# Mutating a nanobody against a transcriptional regulator

The starting design is a 119-residue nanobody modelled against a transcriptional regulator, or possibly one domain of it.

Target sequence: MDDPKLNVWHLAILTAILNLGYMQGERQRIKVSRRKLMLLSHINTLPTYHKYFKQLQDLGYIKYMPSYHPGYRSEVELYQERLSHN

Starting nanobody: QLQLVESGGGLVQAGGSLRLSCTASGRTALSGWFRQGPGKEREFVALISRRSDKAYYADSVKGRFTISRDNAKNTLYLQMNSLKSEDTAVYYCAAIGRSPDGDRFGGYWGKGTRVTVSS

A model of the two together, with the target as the first chain:
């Protein structure tokens, strides 16, 4: 946990989230889907995507708020705890 | 609100070079460049981590473009060499950071700077 540097897979997912935020006019709390994030991050296999998306969440870089209700979309919130460590 | 202002765009001949700058009004944790060419979707170009200086590039620009930054000036750079017509695009600076007032953490985007590569 020690000195958490993001790898290229984490960066790809974060850039995909940023891209979706731009398209939605949202800075911190962005509507997402697995399909769109995989497309924009160029991660083509579900196990790879799930691993690094979960790592971002577990390490506190993002909060994932899934929707189980029709008509609501899942969201990702960018967390400052880890991303503001500079 | 964190502001990102791009500059350095212009018209350049194929094979030429251009350096883009992006000045931030506050500190950023992660910053990079995206671009949108005519009739195309916005695409990732390059990203740099503030802490590690580790850079990540799109395959289409590897070896030709170099991202760097000057933390003292809150400025991000993109050195673009061996430019091709397909590099023609509006280039956008993007960052994850905190506003100068400290209470709005999130993603921020500049308005873009146009790069046109002529043959």
């Amino acid at each position: 946990m020690d000195d958490p540097k993001l790898n290229v897979w984490h960066l790809a997912i974060l850039t995909a989230i940023l891209n979706l935020g731009y398209m939605q006019g949202e800075r911190q709390r962005i509507k997402v889907s697995r399909r769109k994030l995989m497309l924009l991050s160029h991660i083509n296999t579900l196990p790879t995507y799930h691993k690094y998306f979960k790592q971002l969440q577990d390490l506190g870089y993002i909060k994932y708020m899934p929707s189980y209700h029709p008509g609501y979309r899942s969201e990702v919130e960018l967390y400052q705890e880890r991303l503001s460590h500079n | 609100q964190l502001q990102l202002v791009e500059s350095g765009g212009g018209l350049v001949q194929a094979g030429g070079s251009l350096r883009l700058s992006c000045t931030a009004s506050g500190r950023t944790a992660l910053s990079g460049w995206f671009r949108q060419g005519p009739g195309k979707e916005r695409e990732f170009v390059a990203l740099i981590s503030r802490r590690s200086d580790k850079a990540y590039y799109a395959d289409s620009v590897k070896g030709r473009f170099t991202i760097s930054r000057d933390n003292a000036k809150n400025t991000l750079y993109l050195q673009m060499n061996s430019l091709k017509s397909e590099d023609t695009a509006v280039y956008y600076c993007a960052a994850i950071g905190r506003s100068p007032d400290g209470d709005r953490f999130g993603g921020y985007w500049g308005k873009g700077t146009r790069v046109t590569v002529s043959s």

All structures and binding effects described here are computed, not measured. Residues are numbered sequentially along each chain, without an antibody numbering scheme.

The binder lies along a target helix, with Leu30, Phe34, Phe44, Leu47, Tyr56, Ile96 and Trp109 covering a face that runs from target Val8 to Tyr22. Binder Phe105 rests against the stretch from target Leu78 to Ser84, and binder Gly107 forms a backbone-to-backbone hydrogen bond with target Arg27. Each step mutates the best design so far, called the reference, and is judged against it.

## Leu30 to Gly and Arg98 to Gln

Changing Leu30 to Gly and Arg98 to Gln brings a decline in predicted affinity. In the reference, Leu30 lies against target Leu11 and Leu14, and Arg98 hydrogen-bonds to target Ser84. The variant cannot be placed reliably, and either mutation could be responsible. Neither is kept.

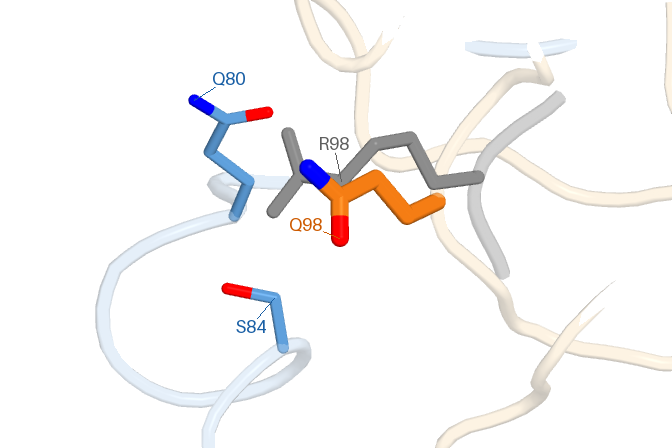
Arg98 to Gln, overlaid on the earlier pose, with the old side chain gray, the new one orange, and target Gln80 and Ser84 blue. Each close-up shows one of several predicted models, with close polar atoms joined by dashes; the description keeps to bonds found in a majority of the models.

## Ala95 to Leu

Carrying Ala95 to Leu, the nanobody is predicted to be a weaker binder than the reference. Alanine only grazes target Leu18, and the variant has no dependable pose. The position may lack room for a larger side chain, and alanine stays.

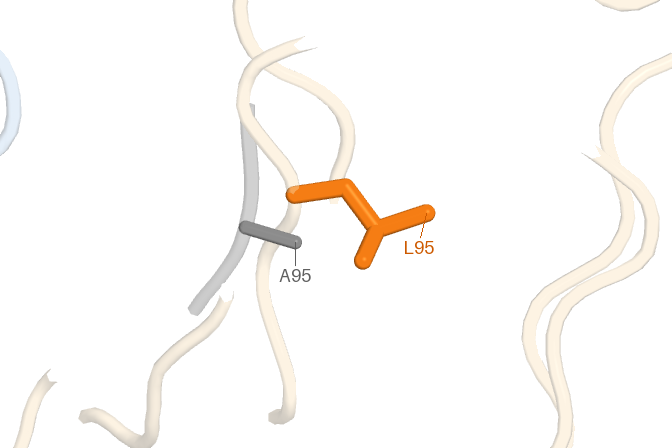
Ala95 to Leu, with no target residue close enough to draw.

## Gly102 to Thr

The binder bearing Gly102 to Thr is predicted to hold the target better, and becomes the reference. Neither residue makes a lasting contact with the target, so contacts do not explain the gain. Threonine may restrict a loop that glycine leaves flexible.

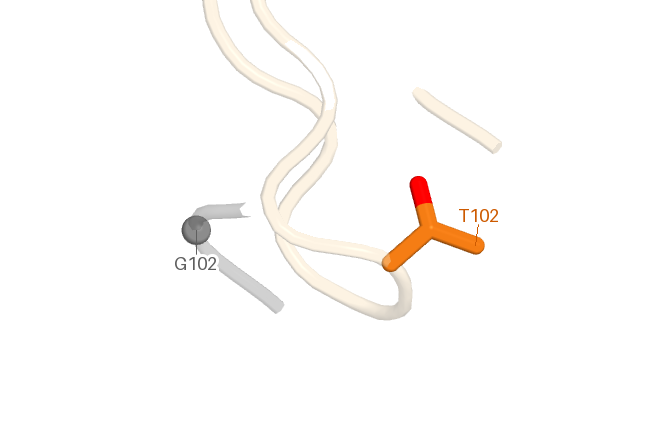
Gly102 to Thr, with the old binder overlaid on the new pose and no target residue near enough to show.

## Gly107 to Ile

With Gly107 to Ile introduced, predicted affinity rises. Isoleucine preserves the backbone hydrogen bonding to target Arg27 and adds packing against that residue and target Leu18 and Leu78. Its branched hydrocarbon appears to fill a largely nonpolar recess, outweighing contacts lost by binder Phe34 and Trp109. The mutation is carried forward.

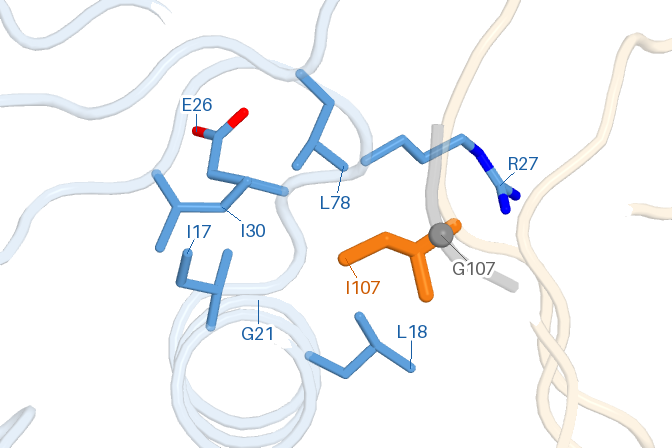
Gly107 to Ile among target residues including Leu18, Arg27, Ile30 and Leu78.

## Arg51 to Asp and Ile107 to Ala

If Arg51 to Asp and Ile107 to Ala are applied, binding is expected to weaken. Arg51 forms a salt bridge with target Asp3, whereas aspartate hydrogen-bonds to that residue's backbone but brings like charges together. Ala107 retains its contacts with target Arg27 but no longer reaches Leu18 or Leu78. Both changes are plausibly costly, and neither is retained.

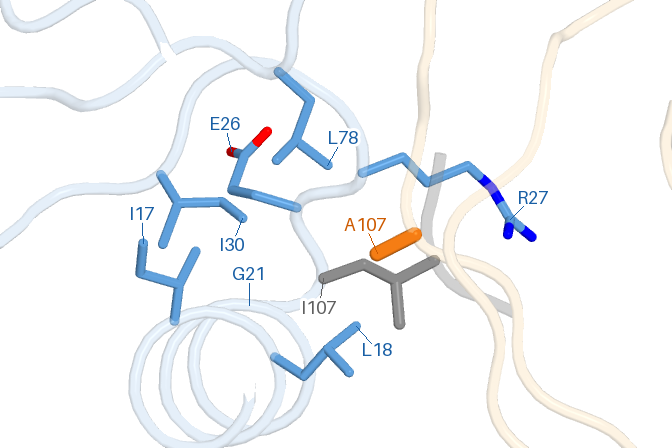
Ile107 to Ala near target Leu18, Arg27, Ile30 and Leu78.

## Ser49 to His and Ile107 to Tyr

Next to the reference, the variant with Ser49 to His and Ile107 to Tyr is predicted to bind far worse. Ser49 only brushes target Leu11, while Ile107 sits between target Leu18, Arg27 and Leu78. Either new ring might crowd the interface, but no trustworthy pose emerges to show this. The reference stands.

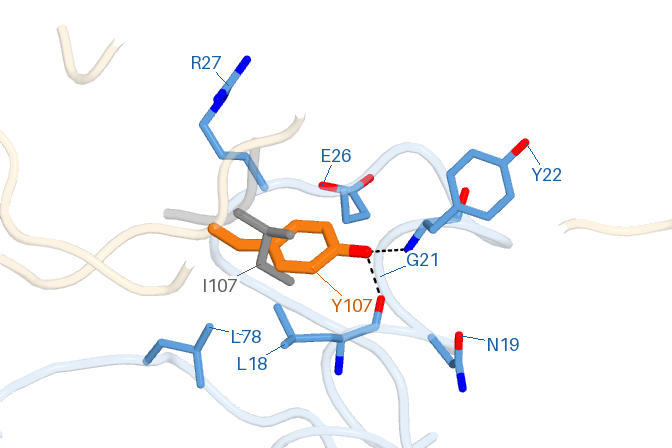
Ile107 to Tyr beside target Leu18, Tyr22, Arg27 and Leu78.

## Arg27 to Ser

Changing binder Arg27 to Ser brings no real departure from the reference's predicted affinity. Arginine skims target His85, and serine similarly skims target Asn86, suggesting that the position contributes little in this pose. Arginine is retained.

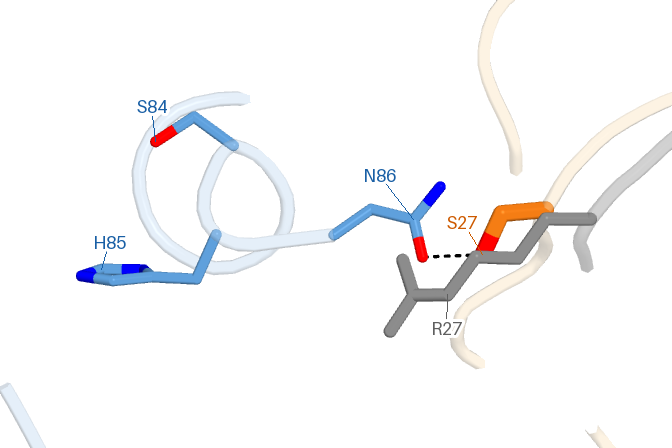
Binder Arg27 to Ser near target Ser84, His85 and Asn86.

## Leu47 to Trp and Arg51 to Ser

Carrying Leu47 to Trp and Arg51 to Ser, the nanobody is expected to be a far weaker binder. In the reference, Leu47 meets target Leu11 and Thr15, and Arg51 pairs with target Asp3 and touches His85. The variant adds bulk at one site and removes a charge at the other. It has no reliable placement and is discarded.

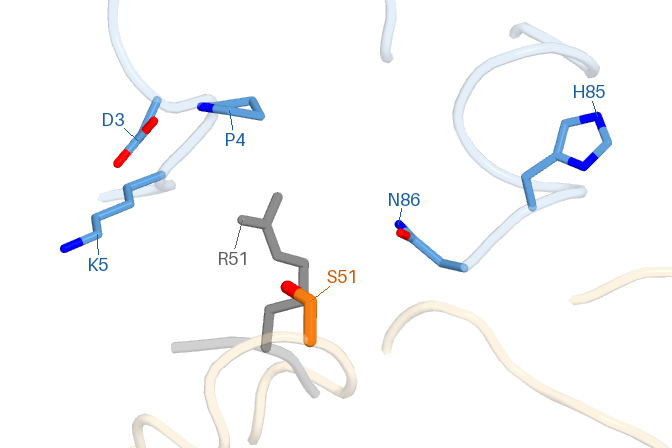
Arg51 to Ser near target Asp3, Pro4, Lys5, His85 and Asn86.

## Leu47 to Trp

The binder bearing Leu47 to Trp alone is predicted to hold the target far less well, and is also discarded. Again no pose is dependable, possibly because the indole cannot fit where leucine meets target Leu11 and Thr15. Tryptophan thus suffices for a large loss, leaving the separate effect of Arg51 to Ser unknown.

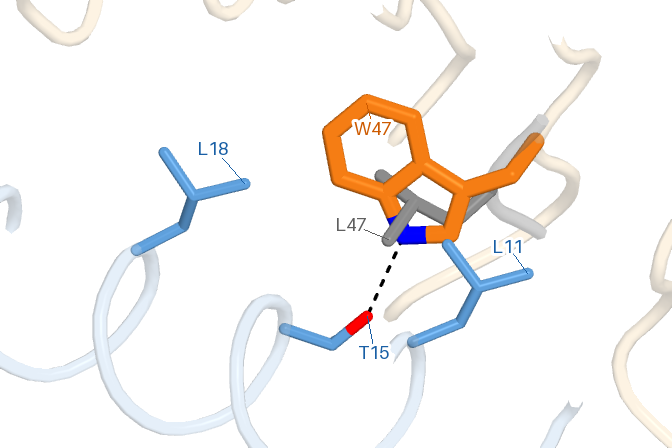
Leu47 to Trp facing target Leu11, Thr15 and Leu18.

## Leu30 to Val and Ser52 to Asn

With Leu30 to Val and Ser52 to Asn introduced, computed affinity rises sharply. Binder position 30 exchanges target Leu14 for Tyr61, and position 52 loses its contact with target Lys5. Elsewhere, binder Arg27 gains a salt bridge to target Asp3, while binder Ala29 and Ser49 meet target Tyr61 and Leu6 respectively. These scattered gains suggest that the binder settles differently, although neither mutation can be credited alone. Both enter the reference.

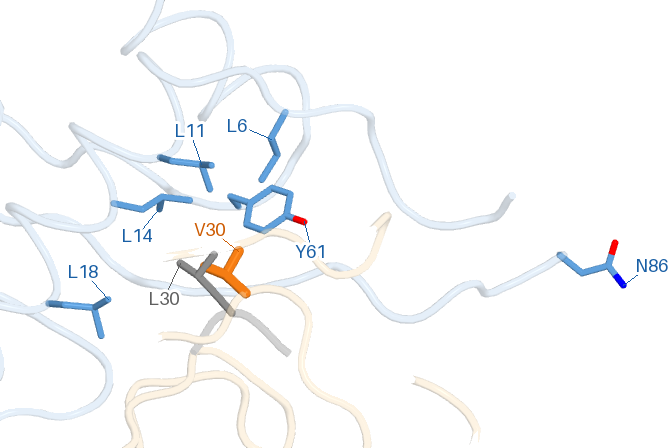
Leu30 to Val among target residues including Leu11, Leu14 and Tyr61.

## Lys54 to Ala

If Lys54 to Ala is applied, predicted binding stays about level. Both residues make only glancing contact with target Leu6, Asn7 and Leu11. Shifts elsewhere may cancel out: binder Asn52 gains a hydrogen bond to the backbone of target Leu6, for example, while binder Arg27 loses its salt bridge. Lysine remains.

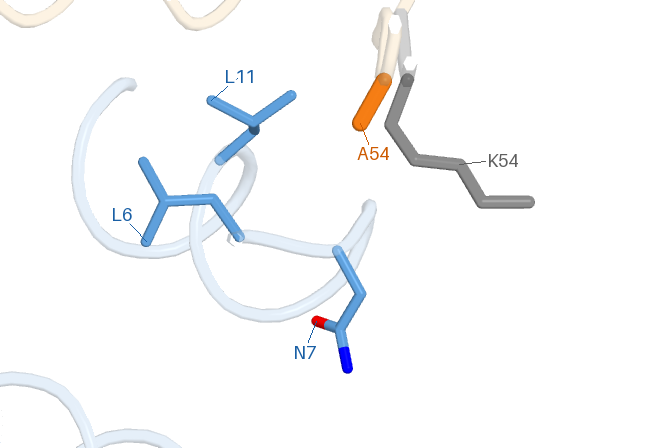
Lys54 to Ala beside target Leu6, Asn7 and Leu11.

## Ile107 to Arg

Compared with the reference, the Ile107 to Arg variant is modelled as binding far worse. Isoleucine now nestles against target Leu18, Arg27, Ile30 and Leu78, whereas the variant cannot be positioned with confidence. A long, positively charged side chain probably suits neither the nonpolar recess nor the adjoining target arginine. Isoleucine is kept.

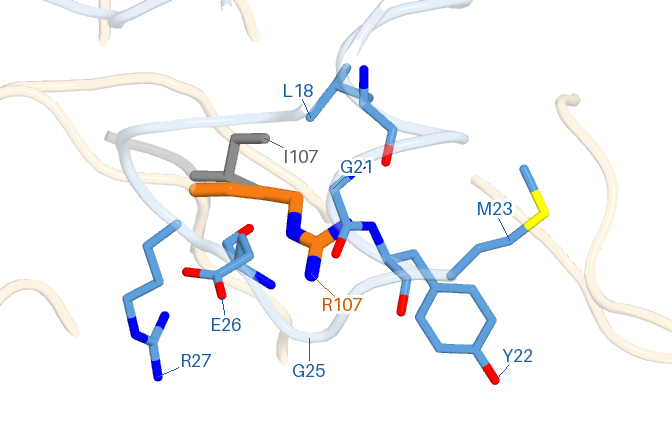
Ile107 to Arg, overlaid on the earlier pose, near target Leu18, Tyr22, Glu26 and Arg27.

## Arg50 to Trp and Phe105 to Leu

Changing Arg50 to Trp and Phe105 to Leu leaves predicted affinity essentially unchanged. Position 50 gives up its salt bridge with target Asp3, while leucine touches the same target residues as phenylalanine: Tyr61, Leu78, Tyr79 and Gln80. New contacts from binder Val30 and Asn52 may offset losses here and elsewhere. The pair is not adopted.

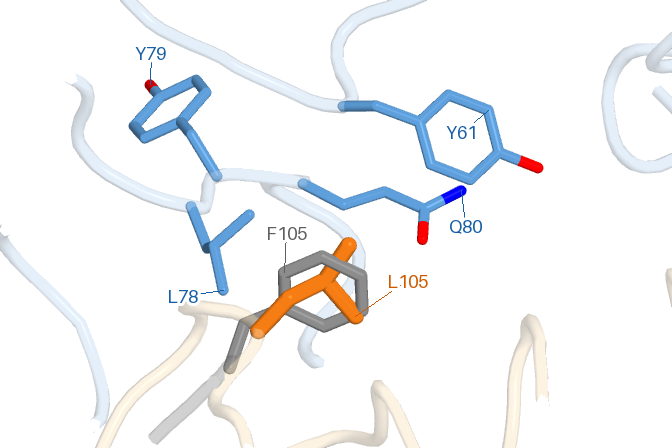
Phe105 to Leu against target Tyr61, Leu78, Tyr79 and Gln80.

## Leu47 to Thr

Carrying Leu47 to Thr, the nanobody is computed to be a weaker binder than the reference. Leucine spans target Leu11, Thr15 and Leu18, whereas threonine reaches only Thr15. Its new hydrogen bond there apparently fails to repay the lost nonpolar packing, and binder Arg98 also loses its bond to the backbone of target Gln80. Leucine stays.

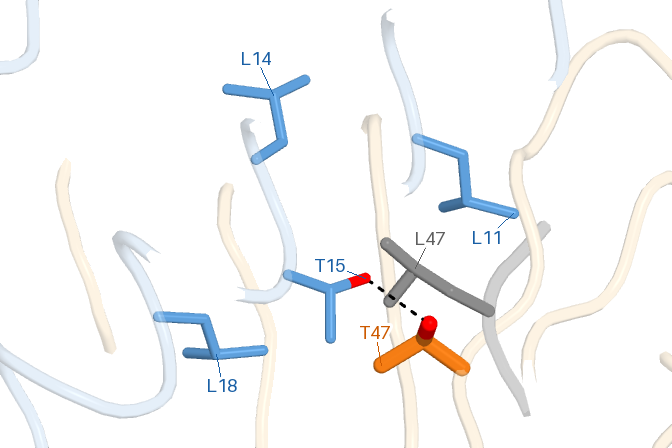
Leu47 to Thr facing target Leu11, Leu14, Thr15 and Leu18.

## Leu47 to Phe

The binder bearing Leu47 to Phe is predicted to hold the target less well, and is set aside. The ring keeps contact with target Thr15 and Leu18 but loses Leu11, and added packing by binder Val30 and Phe34 does not compensate. Together with tryptophan and threonine, this suggests that leucine's size and shape matter beyond hydrophobicity alone.

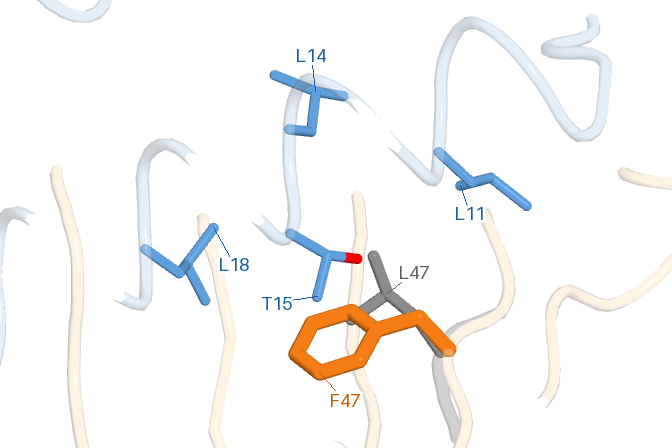
Leu47 to Phe alongside target Leu11, Leu14, Thr15 and Leu18.

## Arg51 to Trp

With Arg51 to Trp introduced, predicted affinity falls. Arginine lies against target Asp3 and Lys5, despite sharing the latter's charge, while tryptophan only grazes target Asp3, Tyr61 and Asn86. Binder Arg27 and Arg50 also lose their salt bridges to Asp3, suggesting that the mutation unsettles the whole charged patch. It is not kept.

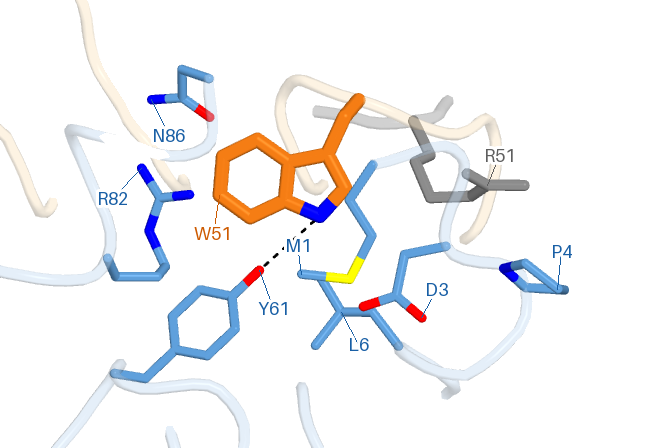
Arg51 to Trp near target residues including Asp3, Tyr61 and Asn86.

## The resulting design and what the target favors

The best design combines Leu30 to Val, Ser52 to Asn, Gly102 to Thr and Gly107 to Ile. It is predicted to bind far better than the starting nanobody, with a confidently modelled interface.

Final sequence: QLQLVESGGGLVQAGGSLRLSCTASGRTAVSGWFRQGPGKEREFVALISRRNDKAYYADSVKGRFTISRDNAKNTLYLQMNSLKSEDTAVYYCAAIGRSPDTDRFGIYWGKGTRVTVSS

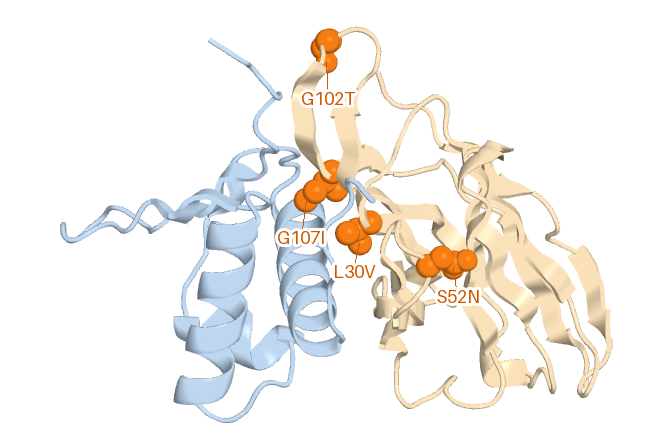
The final complex, with the target pale blue, the binder pale orange and the side chains that differ from the start as orange spheres.

The predictions favor closely fitted aliphatic side chains against the target helix. Binder position 47 does best with leucine, spanning target Leu11, Thr15 and Leu18. Position 107 does best with isoleucine, which joins nonpolar packing to backbone hydrogen bonding with target Arg27. At binder position 105, phenylalanine or leucine covers the patch around target Tyr61 and Leu78, although leucine appears only in a paired mutation.

Around this core, the predictions favor arginine at binder position 51 near the acidic target Asp3, threonine over glycine at 102, and Val30 together with Asn52. They argue against aromatic or small polar residues at 47, arginine at 107, leucine at 95 and tryptophan at 51. Alanine and tyrosine at 107 also look unfavorable, though neither is tested alone.